# Substitutions in an antibody Fv against a Pseudoalteromonas orphan protein

The target was an orphan protein from Pseudoalteromonas, possibly a single domain of it.

Target sequence: MSNEKQIIAEVAKFSDLNAAFKAVEANIVELGEERVSWDGDTSQEAVIKNKRLVEYYNKQRLQLLELEPSLAESSVIN

Starting heavy (HC) and light (LC) variable domains, each numbered sequentially: VH: QVQLTESGPGLVAPSQSLSITCTVSGFSLTSSEIHWVRQPPGKGLEWLVVIGSGGNKHYNSALKSRLSISKDNSKSQVFLKMNSLQTDDTAMYYCARLGKPNYWGQGTTLTVSS VL: DIELTQSPATLSVTPGDSVSLSCRASQSTFSYLHWYQQKSHESPRLLIKYAFARVSGIPSRFSGSGSGTDFTLSINSVETEDFGMYFCQQDYYPPLTFGGGTKLEIK

Computed backbone of the complex, before any changes:
């Protein structure tokens, strides 16, 4: 908890924690919509980059939830 | 109002070819992808193919040799063709937008029988 | 291919019960796991996208959780309209794949 709290707290300090969480979820959604649409760059380099970004944002989302589990309430998509 | 409507032959003999049309309204094929997904009676869903807004195509590799997909943006139509039909190709065939928003057609039944 | 294994195959419950449906992926899909409902003679209806995001218009009694390989769809206080089939679907790695489904039926 404390080491992860130290990393996350710098990014998601106080009233900004919810904003950081929403931004992370928005990136997960954007990357997912690009994958299913198949309109994006399909080169090997782009695929590897997309996988790394997915891993990054998914990990950040989990770390934020360890700090504040209530952030997960009411995630809604159109 | 968004609507996807599949139209196909209903009944086809083995070894023949399937042609199904997906007609779309309420959004443009130049701004969305369309997938084809099938469901055998009483069974799960199997993804077949996607055509992207720009026309890129990606196939389920298990079926790629028998599938083709195309579209006509001006008619708002997507076309699926499947060759060498066998009885285990009997299923409900859906076209769908799997992006956001998510929309499915009502499906069209294909029966492959002598 | 990423195989999705759903359990249990069938859940028999009384309206008002709360239930959890499991989906396990053969390899990580991170958050790219989605939940559908399908009633008899109907098209699939998306409930939860990206493991965690409820689709607008879906009742709040539905929720999704999990990441990586273990995912759960929860229904708090099942209503009579909820009976039917539930499928998970991944789109992290092609081909897109669906789970075999969980049938939610009245006890």
């Amino acid at each position: 908890m404390s080491n992860e709290k130290q990393i996350i707290a710098e990014v998601a300090k106080f009233s900004d924690l919810n904003a950081a969480f929403k931004a992370v979820e928005a990136n997960i959604v954007e990357l997912g919509e690009e994958r299913v649409s198949w309109d994006g760059d399909t080169s090997q380099e782009a695929v590897i980059k997309n996988k790394r970004l997915v891993e990054y944002y998914n990990k950040q989302r989990l770390q934020l939830l360890e700090l504040e589990p209530s952030l997960a309430e009411s995630s809604v998509i159109n | 109002q968004v609507q996807l409507t599949e139209s196909g032959p209903g009944l086809v003999a083995p070894s023949q070819s399937l042609s199904i049309t997906c007609t779309v309204s309420g959004f443009s094929l130049t701004s969305s992808e369309i997938h084809w997904v099938r469901q055998p009676p009483g069974k799960g869903l199997e993804w077949l193919v996607v055509i992207g807004s720009g026309g890129n195509k990606h196939y389920n590799s298990a079926l790629k040799s028998r599938l083709s997909i195309s579209k006509d943006n001006s008619k708002s139509q997507v076309f699926l063709k499947m060759n060498s039909l066998q009885t285990d190709d009997t299923a409900m065939y859906y076209c769908a937008r799997l992006g956001k928003p998510n929309y499915w057609g009502q499906g069209t039944t294909l029966t492959v029988s002598s | 291919d990423i195989e999705l294994t759903q359990s249990p195959a069938t859940l028999s419950v009384t309206p008002g019960d709360s239930v959890s449906l499991s989906c396990r992926a053969s390899q990580s899909t991170f958050s790219y796991l989605h939940w559908y409902q399908q009633k008899s003679h109907e098209s699939p209806r998306l409930l939860i996208k990206y493991a965690f995001a409820r689709v607008s218009g879906i009742p709040s009694r539905f929720s999704g959780s999990g990441s990586g390989t273990d995912f759960t769809l929860s229904i708090n206080s099942v209503e009579t309209e909820d009976f039917g089939m539930y499928f998970c679907q991944q789109d992290y790695y092609p081909p897109l794949t669906f789970g075999g489904g969980t049938k939610l039926e009245i006890k």

No experiments were involved; all structures and binding effects were computational predictions.

## LC Y93K

LC Tyr93, in CDR-L3, only grazed target Lys51. Carrying Y93K, the binder was predicted to be severely impaired relative to the starting design. No reliable pose emerged. Repulsion between the lysines may have contributed, as may the loss of tyrosine's support for the loop.

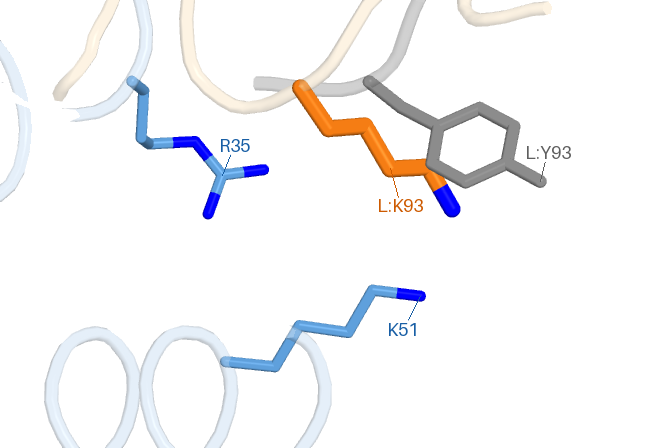
LC Y93K overlaid on the earlier pose near target Arg35 and Lys51, with the old side chain gray, the new one orange and target residues blue. In every panel, a dashed line is a polar contact in that particular model; some don't hold up in repeat predictions, and the text doesn't count them.

## LC F52K

LC Phe52, in CDR-L2, packed against target Glu25, Ile28 and Arg61. Variant F52K gave a large predicted affinity loss and could not be placed with confidence. A flexible, charged chain probably replaced the ring poorly on this helical surface.

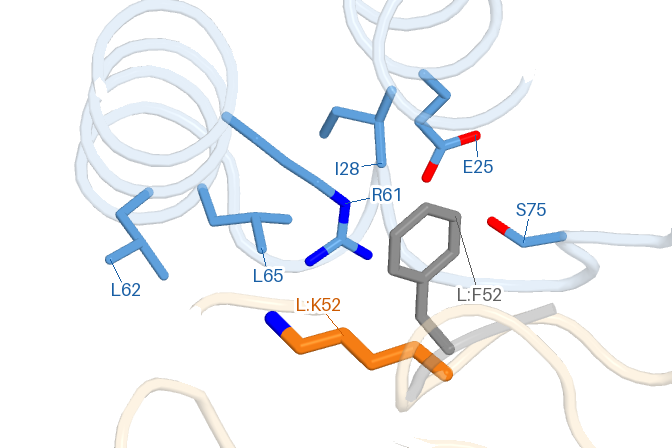
LC F52K overlaid on the earlier pose near target Glu25, Ile28 and Arg61.

## LC Y92W

LC Tyr92, in CDR-L3, lay against target Arg35 and formed a backbone hydrogen bond to it. With Y92W, predicted target binding was enhanced, and the variant became the best design so far. The tryptophan packed instead on target Lys51 and Val54, while LC Tyr32 gained a hydrogen bond to the target Gly32 backbone. The larger ring likely covered more nonpolar helix surface.

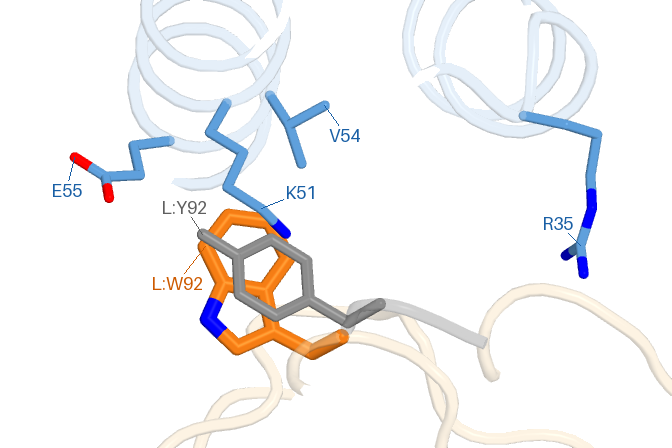
LC Y92W with target Arg35, Lys51, Val54 and Glu55.

## LC Y50F, F52R and R54K

In CDR-L2, LC Tyr50 packed on target Val29, Gly32 and Glu33, hydrogen bonding to Glu33's side chain and backbone. LC Phe52 covered target Glu25, Ile28, Val29 and Arg61, and LC Arg54 paired backbones with target Asn78. With these substitutions, the binder was predicted to be far weaker than the best design so far. Its pose was unresolved. Losing the tyrosine hydroxyl or the phenyl ring could have contributed, but the effects were inseparable.

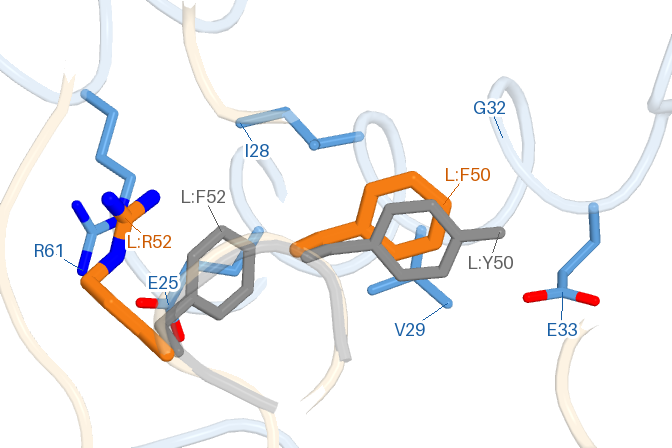
LC Y50F and F52R overlaid on the earlier pose near target Ile28, Val29, Glu33 and Arg61.

## LC R54M

LC Arg54 was hydrogen bonded to target Asn78, backbone to backbone. Variant R54M showed a steep drop in predicted affinity and no dependable pose. Methionine retains the same backbone groups, so the contacts did not explain this result.

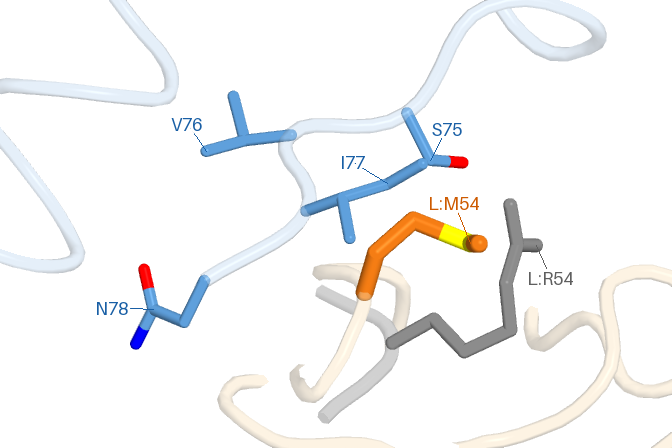
LC R54M overlaid on the earlier pose near target Ser75, Val76, Ile77 and Asn78.

## HC L98I with LC F30I and P94I

HC Leu98 (CDR-H3) brushed target Arg35, LC Phe30 (CDR-L1) packed on target Glu55, and LC Pro94 (CDR-L3) rested on target Trp38. Predicted binding of this mutant was enhanced, and all three substitutions were carried forward. LC Ile30 contacted target Glu55 and Asn58, whereas the other new isoleucines made no persistent target contact. LC Ser67 replaced LC Ser31 as the hydrogen-bond partner of target Asn58 and packed on target Leu62. A closer fit along this helix was plausible, although no single substitution could be credited.

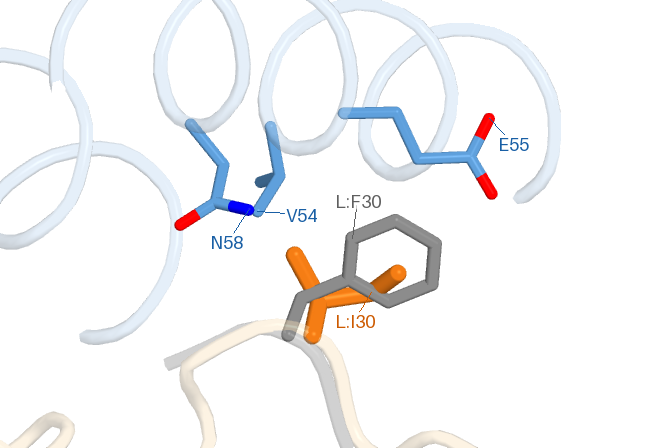
LC F30I with target Val54, Glu55 and Asn58.

## LC S31Y

LC Ser31, in CDR-L1, made only marginal contact with target Ile28 and Asn58. Carrying S31Y, the binder fell far below the best design so far in predicted binding. The tyrosine packed on both residues, but hydrogen bonds from LC Tyr32 to the target Ile28 backbone and from LC Ser67 to target Asn58 disappeared. Its bulk probably displaced these neighbors.

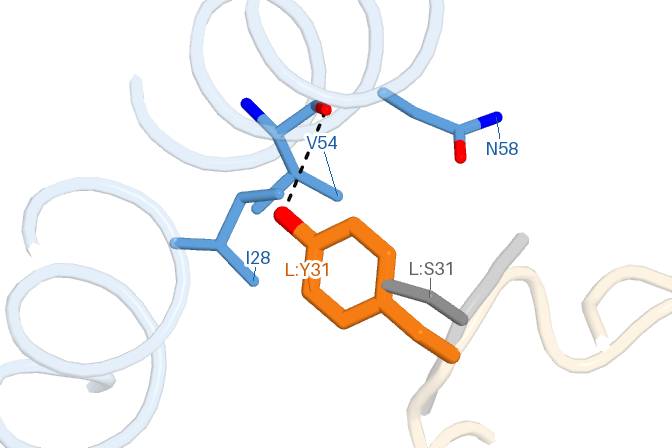
LC S31Y with target Ile28, Val54 and Asn58.

## HC G52D

HC Gly52, in CDR-H2, scarcely reached target Asp39. Variant G52D produced a predicted affinity gain and became the best design so far. The aspartate hydrogen bonded to the target Gly40 backbone, despite lying near the like charge of Asp39. HC Glu33 and LC Asp91 gained salt bridges to target Arg35, and HC His35 packed on target Trp38. Better anchoring of this target loop apparently outweighed the repulsion and a lost backbone bond between LC Ser56 and target Ile77.

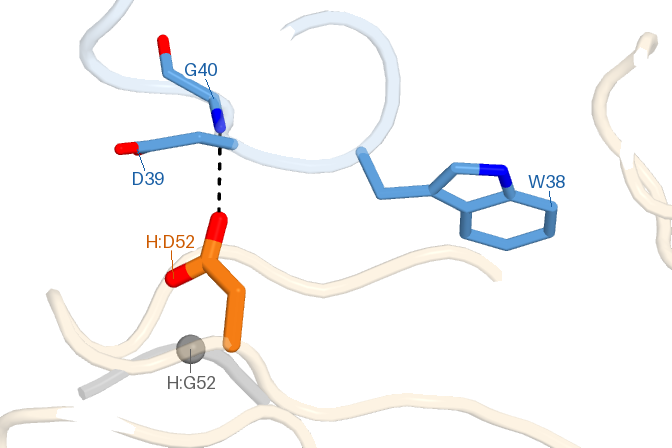
HC G52D with target Trp38, Asp39 and Gly40.

## HC N56H with LC A53M and I94S

HC Asn56 (CDR-H2) packed on target Gly40 and hydrogen bonded to target Asp41. LC Ala53 (CDR-L2) touched target Ile77, and LC Ile94 now lay against target Trp38. In this mutant, predicted target binding was greatly diminished, and no credible pose was obtained. A lost hydrogen bond, crowding at Ile77 or reduced nonpolar cover for Trp38 could each have been responsible.

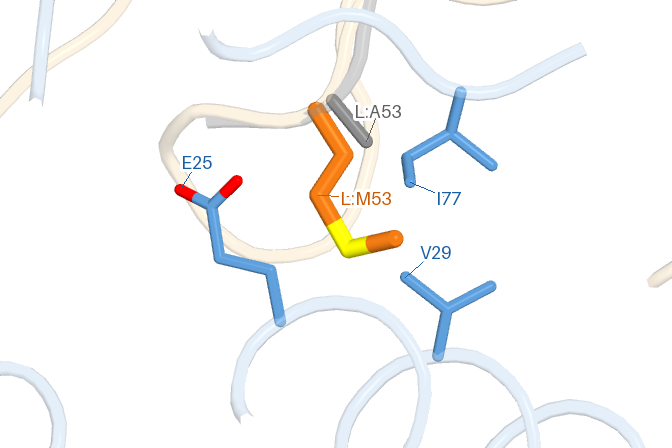
LC A53M overlaid on the earlier pose near target Glu25, Val29 and Ile77.

## LC Y32P

LC Tyr32, in CDR-L1, hydrogen bonded to the backbone of target Ile28 and Gly32 and packed on target Gly32 and Val54. Carrying Y32P, the binder was predicted to be heavily impaired against the best design so far. Its placement was uncertain. Proline lacks both the aromatic ring and the hydroxyl, and may also have distorted the loop.

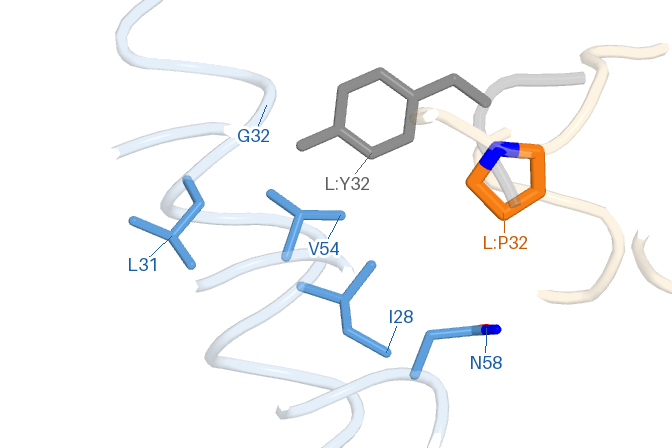
LC Y32P overlaid on the earlier pose near target Ile28, Gly32 and Val54.

## HC G54Y with LC Y50I and V55F

HC Gly54 (CDR-H2) and LC Val55 (CDR-L2) skimmed target Asp41 and Ile77, respectively, while LC Tyr50 packed on target Val29, Gly32 and Glu33, hydrogen bonding to the last. This variant incurred a large predicted affinity loss. The pose shifted, LC Ile50 packed only on target Ile28, and the new aromatic residues made little contact. HC Glu33 lost its salt bridge to target Arg35, and HC Asp52 its bond to target Gly40. Removing LC Tyr50 was a likely cause, but was not tested alone.

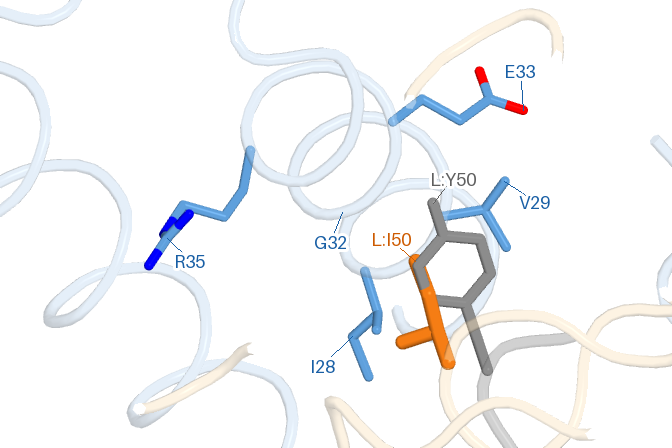
LC Y50I with target Ile28, Val29, Gly32 and Glu33.

## LC Y93F

LC Tyr93 lay at the fringe of target Trp38 and Lys51. With Y93F, predicted target binding was sharply diminished, and no convincing pose was found. Since phenylalanine fared poorly like lysine, neither added charge nor loss of the ring explained both results. The hydroxyl may have mattered, although the contacts did not show how.

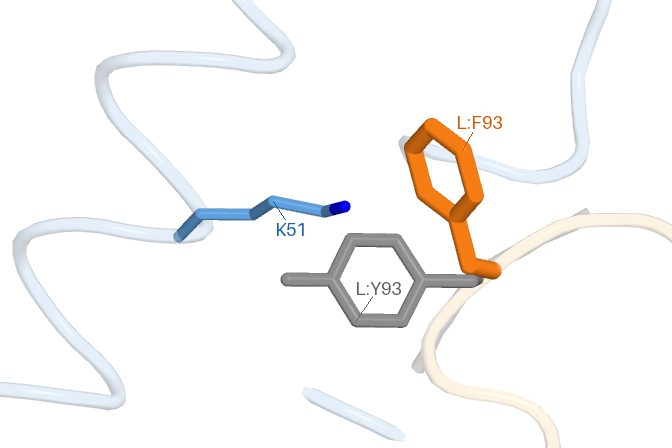
LC Y93F overlaid on the earlier pose near target Lys51.

## LC F52Y

LC Phe52 sat against target Glu25, Ile28, Val29 and Arg61. Carrying F52Y, the binder was predicted to bind much less well than the best design so far. The pose was again undetermined. Together with the lysine result, this suggested a snug site that accommodated polar groups poorly, even an added hydroxyl.

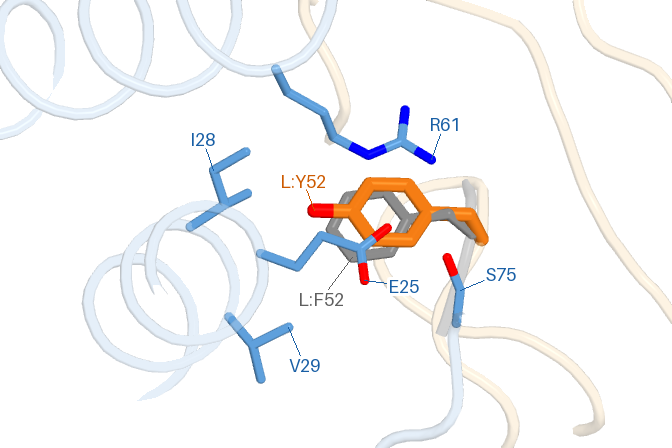
LC F52Y overlaid on the earlier pose near target Glu25, Ile28, Val29 and Arg61.

## LC S31A

LC Ser31 lightly touched target Ile28 and Asn58. Variant S31A was roughly at parity with the best design so far in predicted affinity and was not adopted. Alanine kept the same slight contacts. Given the tyrosine result, small size appeared to matter more here than the hydroxyl.

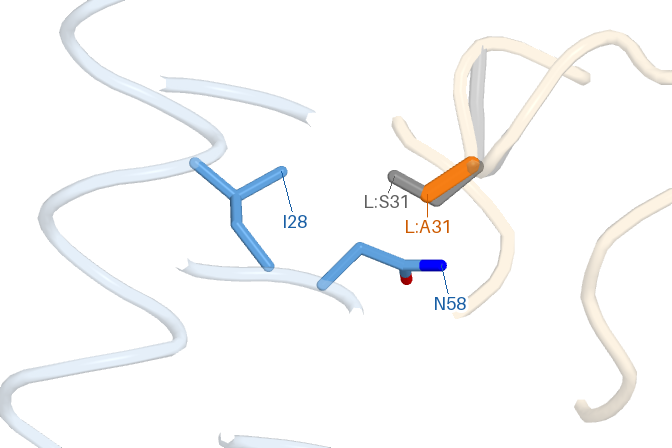
LC S31A with target Ile28 and Asn58.

## HC I98Q with LC Y32D and R54W

HC Ile98 grazed target Arg35, and LC Arg54 now only skirted target Ser75, Val76 and Ile77. LC Tyr32 bonded to the target backbone at Ile28 and Gly32 and packed on Gly32 and Val54. Predicted binding of this mutant was greatly diminished, with no trustworthy pose. Aspartate was probably too short and charged to replace LC Tyr32, but earlier single substitutions at both LC positions had been damaging, so the cause remained open.

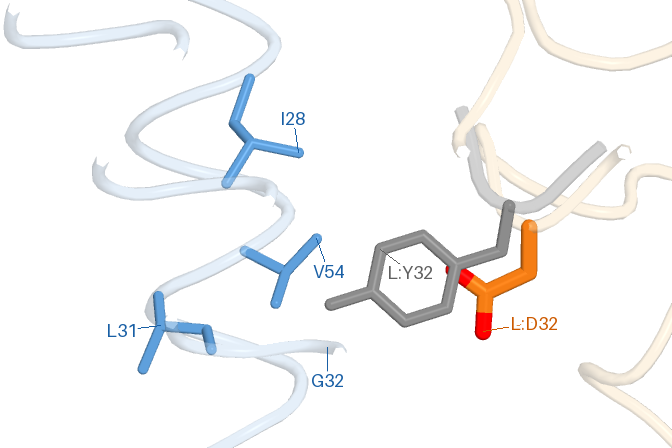
LC Y32D overlaid on the earlier pose near target Ile28, Gly32 and Val54.

## HC S53L with LC I30G and L96Q

HC Ser53 (CDR-H2) bordered target Asp39, LC Ile30 packed on target Glu55 and Asn58, and LC Leu96 (CDR-L3) packed on target Trp38. Carrying these substitutions, the binder was severely impaired in predicted binding relative to the best design so far. It had no well-defined pose. Both LC substitutions removed nonpolar packing surface, a possible but unisolated cause.

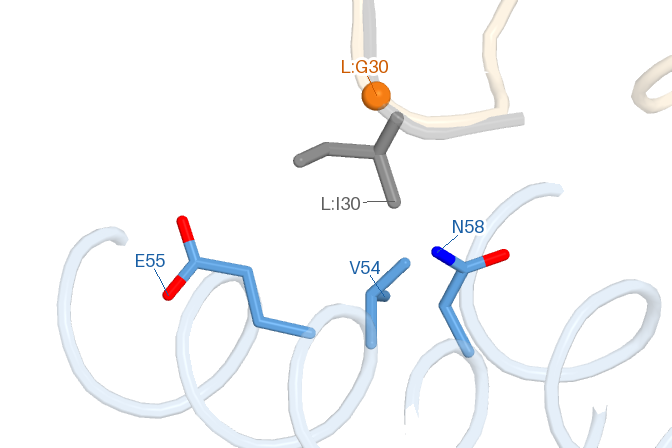
LC I30G overlaid on the earlier pose near target Val54, Glu55 and Asn58.

## LC S56R, D91T and I94V

LC Ser56 (CDR-L2) rested on target Asn78, and LC Ile94 on target Trp38. LC Asp91 (CDR-L3) formed a salt bridge with target Arg35 and engaged Trp38 through packing and a backbone hydrogen bond. This variant showed a large predicted affinity loss. LC Val94 still packed on Trp38, LC Arg56 hardly reached Asn78, and LC Thr91 made only a backbone bond to Arg35. HC Glu33 also lost its salt bridge, so weaker charge pairing with Arg35 was a plausible explanation.

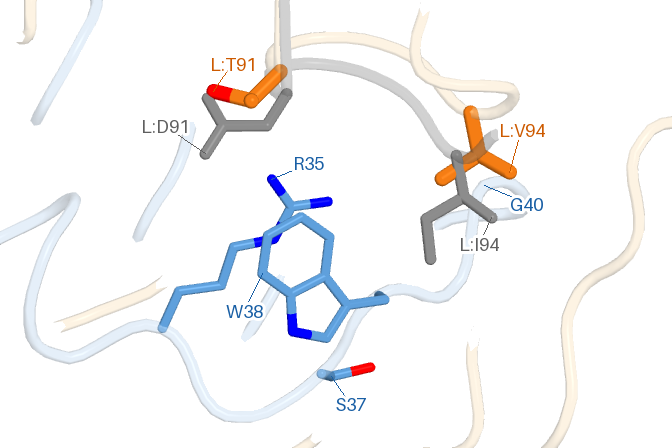
LC D91T and I94V with target Arg35, Ser37, Trp38 and Gly40.

## HC E33K

HC Glu33, in CDR-H1, formed a salt bridge with target Arg35 and packed on target Trp38. With E33K, predicted target binding was diminished. The lysine hydrogen bonded to the backbone of target Val36 and Trp38, but HC His35 and Val50 lost their packing on Trp38, and HC Asn56 its bond to target Asp41. The new bonds probably could not offset the charge reversal beside Arg35.

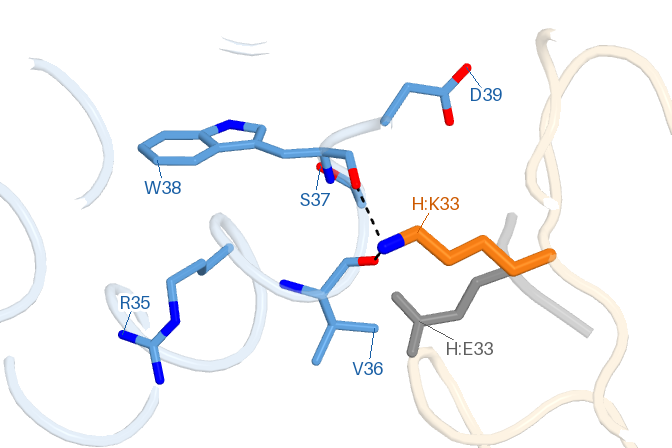
HC E33K with target Arg35, Val36, Trp38 and Asp39.

## Final design and interface preferences

The best design overall carried HC G52D and L98I with LC F30I, Y92W and P94I. It had a confidently modelled interface and far better predicted binding than the starting design.

Final sequences: VH: QVQLTESGPGLVAPSQSLSITCTVSGFSLTSSEIHWVRQPPGKGLEWLVVIDSGGNKHYNSALKSRLSISKDNSKSQVFLKMNSLQTDDTAMYYCARIGKPNYWGQGTTLTVSS VL: DIELTQSPATLSVTPGDSVSLSCRASQSTISYLHWYQQKSHESPRLLIKYAFARVSGIPSRFSGSGSGTDFTLSINSVETEDFGMYFCQQDWYIPLTFGGGTKLEIK

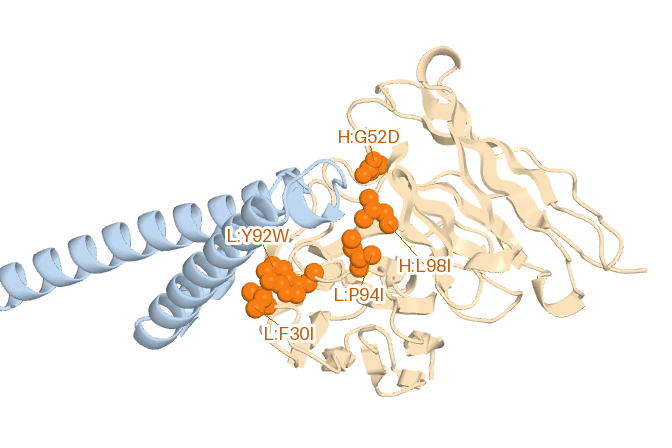
The final complex, with the target pale blue, the binder pale orange and side chains differing from the start as orange spheres.

On the target helices, the predictions favored specific aromatic residues: LC Tyr32 against the Ile28 and Gly32 backbone, LC Phe52 over Ile28 and Val29, and LC Trp92 on Lys51 and Val54. LC Tyr50 at target Glu33 and LC Ile30 at target Glu55 and Asn58 also appeared suitable, though they were changed only in combinations. LC position 31 suited a small side chain.

At the target loop, the predictions favored acidic partners for Arg35, namely HC Glu33 and probably LC Asp91, and an aspartate at HC position 52 to bond with the Gly40 backbone. Target Trp38 was cradled by residues including HC His35 and Val50 and LC Ile94 and Leu96.

The predictions argued against bulk at LC position 31, polar groups at LC position 52, removal of LC Tyr32 and positive charge at HC position 33. They also favored retaining LC Arg54 and Tyr93, whose sparse contacts understated their sensitivity to substitution.